# Shaping a nanobody against DNA polymerase III subunit delta

The starting design is a nanobody whose three binding loops (CDRs) and framework rest against a mostly helical surface of DNA polymerase III subunit delta from Rhodobacterales, possibly just one domain of that protein.

Target: MLDILTYIAGIDRPKLLVKAARIGADTYHRDRHLPRLLRSAGAPKSALSLLKLAEIEADLNTQRVAKDATYSVTRHVAVLSAIVGEARLMQAAARE

Starting nanobody: EVQLVESGGGLVQAGGSLRLSCVASGIDVSKSILAWYRQPPGNERDWVATIFGGLIYYADSVKGRFTVSRDNAKNTLYLQMNSLEPEDTATYYCWDPRKKIWGQGTLVTVSS

Folding the sequences together gives this model.
Amino acid sequence: MLDILTYIAGIDRPKLLVKAARIGADTYHRDRHLPRLLRSAGAPKSALSLLKLAEIEADLNTQRVAKDATYSVTRHVAVLSAIVGEARLMQAAARE
Amino acid sequence: EVQLVESGGGLVQAGGSLRLSCVASGIDVSKSILAWYRQPPGNERDWVATIFGGLIYYADSVKGRFTVSRDNAKNTLYLQMNSLEPEDTATYYCWDPRKKIWGQGTLVTVSS
């Protein structure tokens, strides 16, 4: 496992949330999931997608800590799973 | 408290080179997603490059000319810019999307 796990460990999230996200990454499909997560018509390049997903994840974590009524654990897991999935795709592409 | 400070901007002739620095405090550059953006005069900020761990990716317009690196001991992100063109003229920023923090920016002017 590569730098993705270091990032996940470093964002200081509940262990169950991180575990669910790591499992969810195994079934992540960018063409299916990413447009809905980013509210975009297409799937941007992975490097730009990671920046957008990281920003959304930070917002979700703020909602979780504040116990905001709109917080969705399902969406938080989906966003974290997409971060892992996109980073894996970038890494695989670099290895070519 | 998180802070990003860019430096190294200046005036350079087309074809020249310049190295920008982004010194971070309050975050660990080695464990962060960080990006370089630039804002040409009168335009929106454009994505330049992303670094995530050991993965580095570039916008098509700078690929092959710009190189991102970091020095973990100095907690600093670098942008080496080679073969500069007048269209590279912009204020350059580093960005932490997780902390939602921009640096103050450093101006790069490329004259023809």
């Amino acid at each position: 496992m590569l730098d993705i796990l270091t990032y996940i460990a470093g964002i200081d999230r509940p262990k169950l949330l991180v575990k669910a996200a790591r499992i969810g990454a195994d079934t992540y499909h960018r063409d299916r999931h990413l447009p809905r997560l980013l509210r975009s018509a297409g799937a941007p390049k992975s490097a730009l997608s990671l920046l957008k997903l990281a920003e959304i994840e930070a917002d979700l974590n703020t909602q979780r800590v504040a116990k905001d009524a709109t917080y969705s654990v399902t969406r938080h897991v989906a966003v974290l799973s997409a971060i892992v999935g996109e980073a894996r795709l970038m890494q695989a592409a670099a290895r070519e | 408290e998180v802070q990003l400070v860019e430096s190294g901007g200046g005036l350079v002739q087309a074809g020249g080179s310049l190295r920008l620095s982004c010194v971070a405090s309050g975050i660990d550059v080695s464990k962060s997603i960080l990006a370089w953006y630039r804002q040409p005069p009168g335009n929106e900020r454009d994505w330049v490059a992303t670094i995530f761990g050991g993965l580095i990716y570039y916008a098509d317009s700078v690929k092959g000319r710009f190189t991102v690196s970091r020095d973990n001991a100095k907690n600093t992100l670098y942008l080496q810019m080679n073969s500069l063109e007048p269209e590279d003229t912009a204020t350059y920023y580093c960005w932490d999307p997780r902390k939602k923090i921009w640096g103050q920016g450093t101006l790069v002017t490329v004259s023809s």

Numbering runs sequentially along each chain, not by an antibody scheme. The binder's A35, Y37, T50 and P97 gather around target L51, while CDR2 reaches target Y7, M90 and Q91. Binder D60 and K100 form salt bridges with target K45 and D59, respectively.

All structures and binding effects here are computed, not measured at the bench. Each trial makes replacements in the incumbent, the best binder so far, and is judged against it.

## Trial 1: G54D, L55V, Y57K

In CDR2, G54 has no steady contact, L55 lies against target M90 and Q91, and Y57 against target A47 and M90. How would you rate G54D, L55V and Y57K: helpful, harmful or neutral?

Result: Very harmful, by prediction. No reliable binding pose emerges. Putting charges near a largely nonpolar patch may be costly, but no single replacement can be blamed.

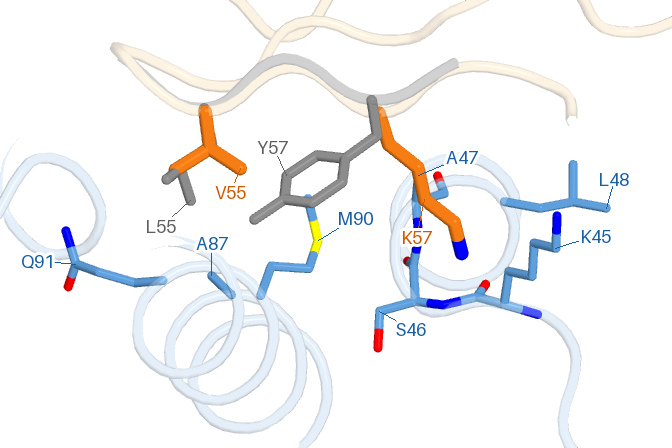
L55V and Y57K laid onto the earlier pose near target A47, M90 and Q91, with old side chains gray, new ones orange and target residues blue. These views use one predicted model apiece and draw its polar contacts as dashes; a bond that most other predictions lack is treated as absent in the text.

## Trial 2: I33T, R98G

I33 in CDR1 rests on target Y7. R98 in CDR3 touches target I11, close to the like charge of target R13. Would the I33T, R98G variant bind more weakly or more strongly?

Result: More weakly, the prediction says. T33 meets target A54, G98 only grazes target A58, and binder T50 loses a hydrogen bond to the target backbone. Lost packing probably outweighs any relief from repulsion.

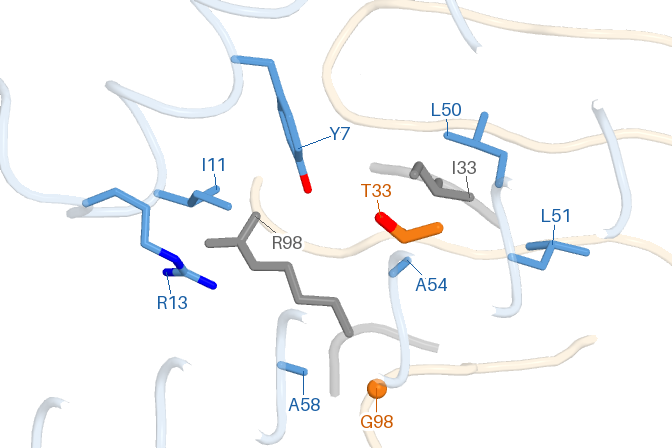
I33T and R98G with target Y7, I11, R13 and A54.

## Trial 3: I33L, W95R

I33 still rests on target Y7, while W95 in CDR3 just brushes target E55. Suppose someone swaps in I33L and W95R. Is that an upgrade?

Result: Yes, a predicted upgrade, and the new incumbent. L33 settles against target L50 and L51, and R95 forms a salt bridge with target E55. Both nonpolar packing and charge pairing plausibly contribute.

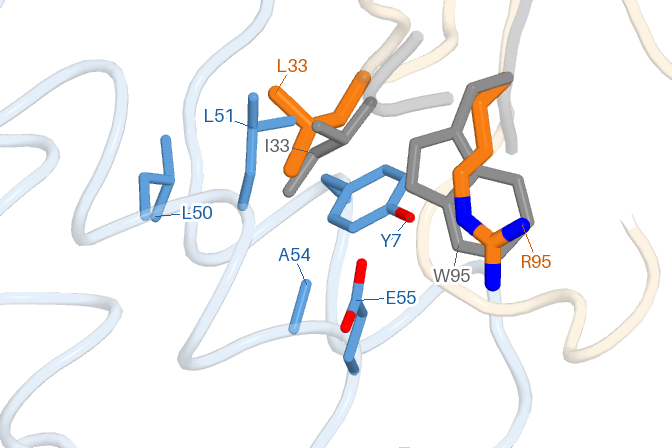
I33L and W95R with target Y7, L50, L51 and E55.

## Trial 4: S32W, L33I, R95L

S32 in CDR1 skims target L2 and Y7, L33 contacts target L50 and L51, and R95 pairs with target E55. Do S32W, L33I and R95L help, hurt or do neither?

Result: They hurt predicted binding badly. W32 and I33 make only glancing contacts, and L95 cannot form the salt bridge. Giving up both recent gains likely explains much of the drop.

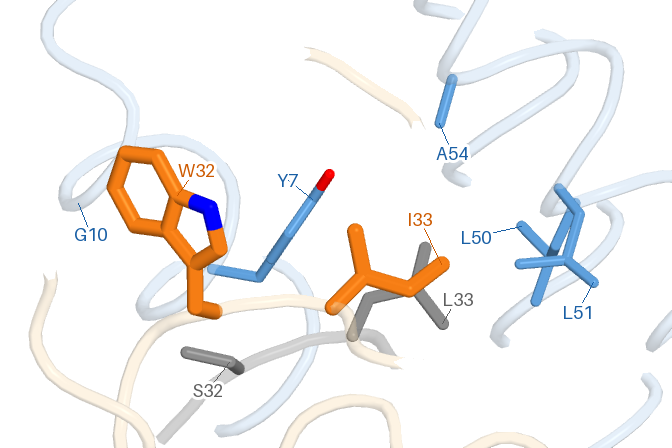
S32W and L33I with target Y7, L50, L51 and A54.

## Trial 5: S32Q, P97L

S32 lies at the edge of the interface, whereas P97 in CDR3 presses on target L51 and A54. Would S32Q with P97L weaken binding or strengthen it?

Result: Weaken it greatly, as modelled, leaving no dependable pose. Proline's ring restricts the backbone and may hold CDR3 in shape, though S32Q could share the blame.

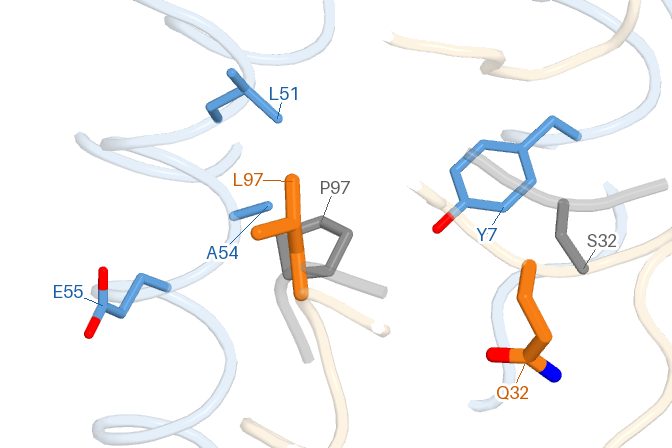
S32Q and P97L with target Y7, L51, A54 and E55.

## Trial 6: L33K, Y57L

L33 lies against target L50 and L51. Y57 covers target A47 and M90, hydrogen-bonding to the latter's backbone. Would swapping in L33K and Y57L be an upgrade?

Result: No, a steep predicted downgrade, with no trustworthy pose. Lysine's charge probably suits the target's leucines poorly. The effect of Y57L cannot be separated.

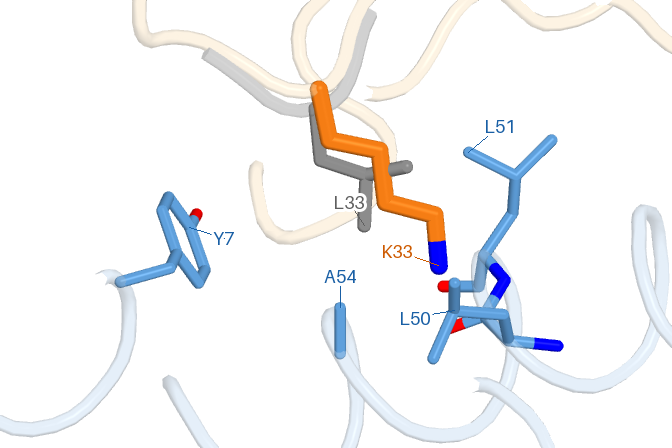
L33K laid onto the earlier pose near target Y7, L50 and L51.

## Trial 7: L33I, F52L, R98L

Alongside L33 on the target leucines, F52 in CDR2 contacts target L2, I4 and Y7. R98 hydrogen-bonds to target Y7 and touches target I11 and A58. Are L33I, F52L and R98L helpful, harmful or neutral?

Result: Very harmful in the computation, which finds no convincing pose. Leucine at 98 cannot supply a side-chain hydrogen bond, and isoleucine at 33 branches nearer the backbone, perhaps spoiling the fit.

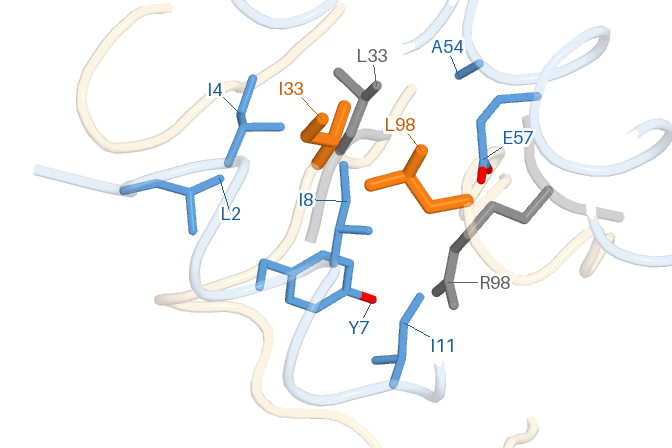
L33I and R98L with target Y7, I11, A54 and E57.

## Trial 8: S32W, A35V, G54L, P97K

S32 and G54 lightly touch the target's N-terminal stretch. A35 in CDR1 and P97 both contact target L51. With S32W, A35V, G54L and P97K, is binding weaker or stronger?

Result: Far weaker, by prediction, and the pose is uncertain. Every replacement adds bulk, so crowding around target L51 is one possible cause.

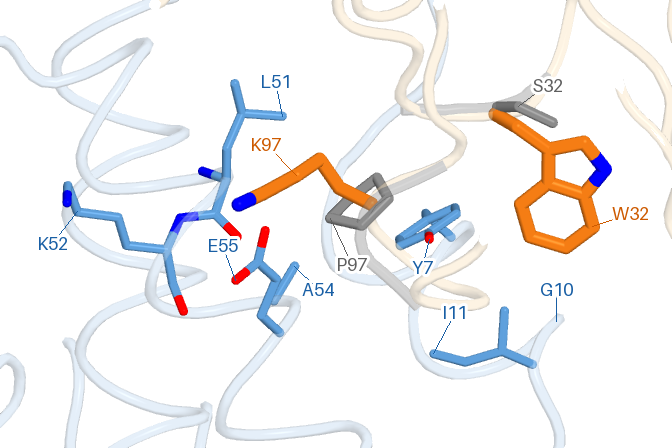
S32W and P97K laid onto the earlier pose near target Y7, L51 and A54.

## Trial 9: F52I, G53E, L55V, Y58R

Within CDR2, F52 contacts target L2, I4 and Y7, and L55 contacts target M1 and Q91. G53 and Y58 graze target L2 and K45, respectively. Suppose F52I, G53E, L55V and Y58R go in. Is that a step up?

Result: No, more of a wash in predicted binding, so the incumbent stays. The pose shifts and E53 hydrogen-bonds to the backbone of target M1, while I52, V55 and R58 touch little or nothing. New contacts around target Y7 and I8 may offset lost packing on target L50 and L51.

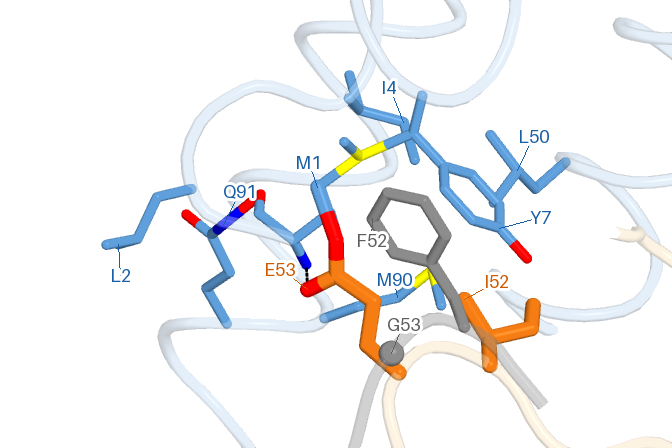
F52I and G53E with target M1, L2, Y7 and L50.

## Trial 10: S32R, L34W, A35N, R98L

In CDR1, S32 skims target L2 and Y7, L34 grazes target L51, and A35 sits against it. R98 hydrogen-bonds to target Y7. Do S32R, L34W, A35N and R98L help, hurt or change nothing?

Result: They are predicted to hurt severely, and no credible pose remains. Tryptophan may distort CDR1, and polar asparagine may be unwelcome beside a leucine, but neither is tested alone.

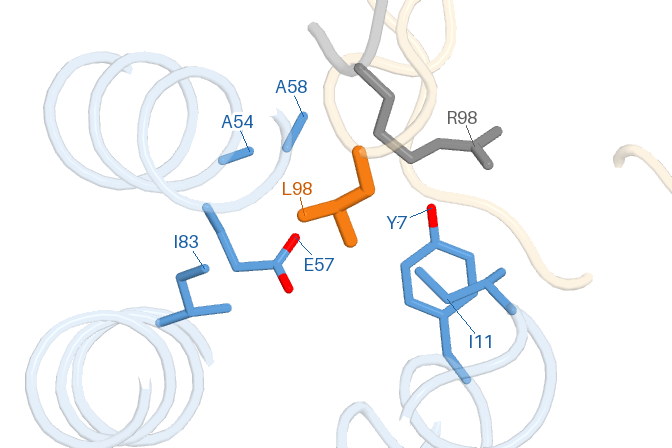
R98L with target Y7, I11, E57 and A58.

## Trial 11: L55F

L55 contacts target M1 and Q91. Would the L55F variant bind more weakly or more strongly?

Result: Probably neither; the predictions are roughly equal, and L55 stays. F55 keeps target Q91 and trades target M1 for A94. This position seems to have room for a ring without profiting from it.

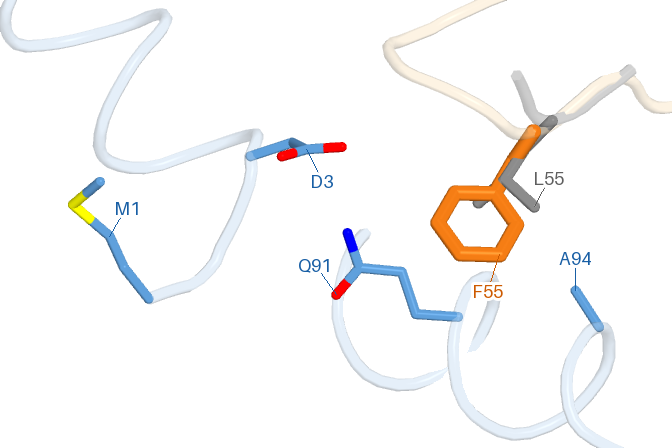
L55F with target M1, Q91 and A94.

## Trial 12: K31Y, F52I, I56T, R98H

K31 in CDR1 brushes target L2 and Y7, F52 contacts target L2, I4 and Y7, and I56 in CDR2 has no steady partner. R98 hydrogen-bonds to target Y7 and touches target I11 and A58. Would K31Y, F52I, I56T and R98H be an upgrade?

Result: Yes, a predicted upgrade, and all carry forward. In a shifted pose, Y31 lies on target T6 and G10, I52 keeps target I4 and Y7, and T56 remains uninvolved. H98 packs against and hydrogen-bonds to both target Y7 and E57. The new rings may repay some lost framework contact.

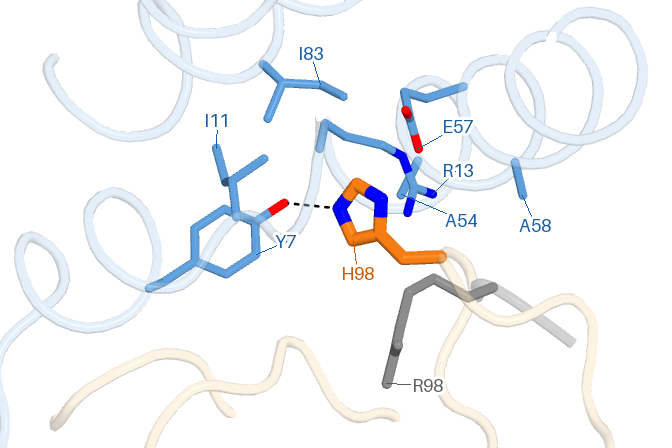
R98H with target Y7, A54 and E57.

## Trial 13: Y31K, L33I

Y31 covers target T6 and G10, and L33 now touches target Y7, L50 and L51. How do you rate Y31K with L33I?

Result: Very harmful to predicted binding. K31 merely grazes target Y7, I33 misses target L51, and binder H98 loses its packing on target E57. A flat ring probably covers the small T6 and G10 better than lysine does, though L33I may also matter.

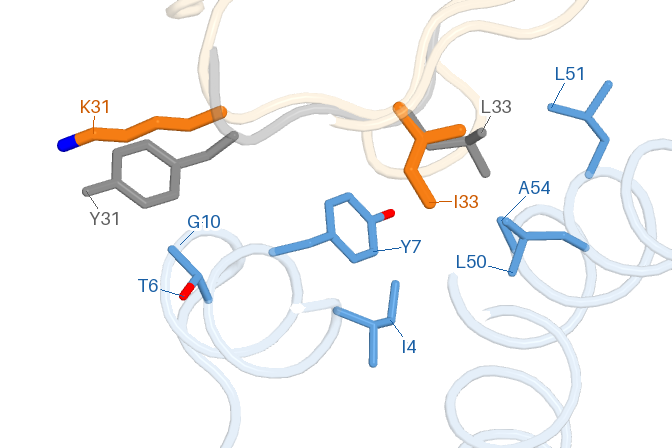
Y31K and L33I with target T6, G10, L50 and L51.

## Trial 14: Y57G

Y57 rests on target A47 and M90. Would Y57G make binding weaker or stronger?

Result: Stronger, by prediction, and it becomes the incumbent. G57 hardly touches either residue, but framework Y37 regains target L51, and framework W47 meets target K45 and A47. Removing the ring may let the framework settle closer in this pose.

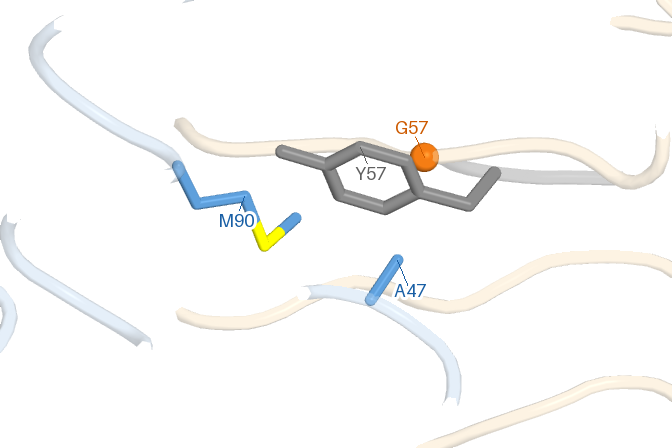
Y57G with target A47 and M90.

## Trial 15: T50I, G54D, K99R

T50 in CDR2 touches target A47 and L51 and hydrogen-bonds to the former's backbone. G54's backbone bonds to target D3, while K99 in CDR3 has no steady contact. Suppose someone adds T50I, G54D and K99R. Is that an upgrade?

Result: Yes, a modelled upgrade, giving a new incumbent. I50 spans target A47, L50 and L51. D54 touches target M1 and hydrogen-bonds to the backbone of target L2, R99 to that of target G10, and binder Y37 to target E55. These gains may outweigh T50's lost bond, and G54D, also present in trial 1, is evidently tolerated here.

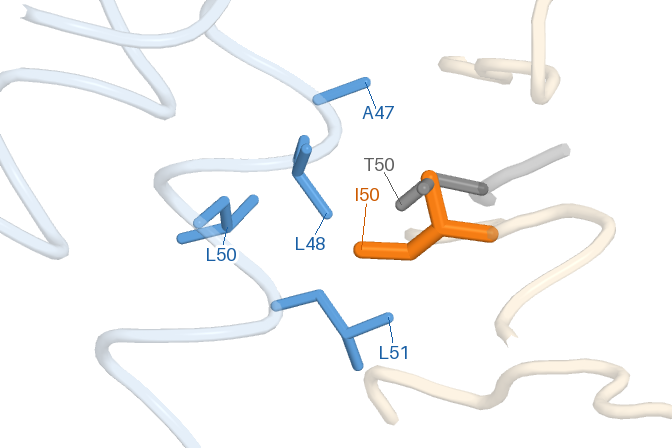
T50I with target A47, L50 and L51.

## Trial 16: I50L

I50 contacts target A47, L50 and L51. Does I50L help, hurt or do neither?

Result: Neither, in the prediction, so I50 stays. L50 in the binder keeps only target A47, and binder A35 loses target L51. The contacts do not explain why this costs so little.

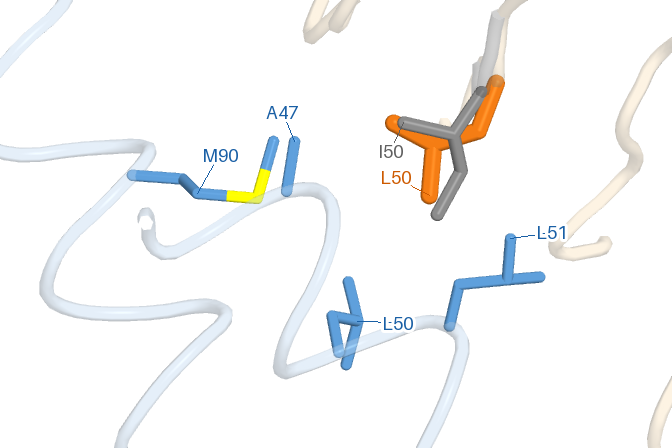
I50L with target A47, L50 and L51.

## What the target favors

The best design overall comes from trial 15. It carries K31Y, I33L, T50I, F52I, G54D, I56T, Y57G, W95R, R98H and K99R, has a confidently modelled interface, and is predicted to bind far better than the start.

Final nanobody: EVQLVESGGGLVQAGGSLRLSCVASGIDVSYSLLAWYRQPPGNERDWVAIIIGDLTGYADSVKGRFTVSRDNAKNTLYLQMNSLEPEDTATYYCRDPHRKIWGQGTLVTVSS

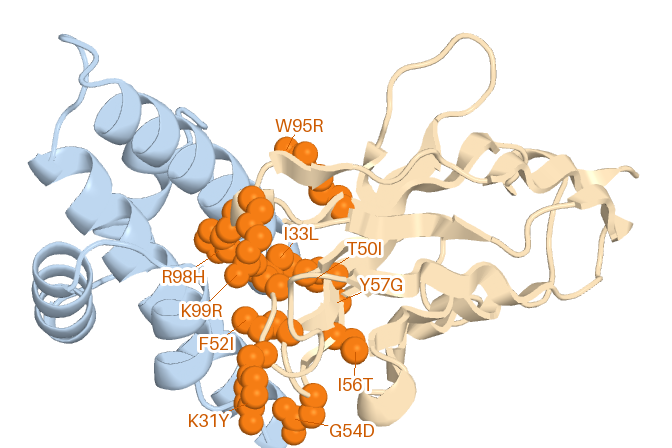
The final complex, with the target pale blue, the binder pale orange and side chains that differ from the start as orange spheres.

The predictions favor nonpolar cover for target Y7, A47, L50 and L51, with leucine at binder 33, isoleucine or leucine at 50, and A35, Y37, W47 and P97 retained. Around that core, they favor tyrosine at 31 over target T6, histidine at 98 bonding to target Y7 and E57, and positive R95 and K100 facing target E55 and D59. Binder D54 and R99 add bonds to the target backbone. Position 55 accepts leucine or phenylalanine, and in the later pose glycine beats tyrosine at 57.

They disfavor combinations that replace L33 or P97, enlarge S32 or A35, or leave 98 without a hydrogen-bonding side chain. Most of these lessons come from grouped replacements, so they apply more securely to the combinations than to any one residue.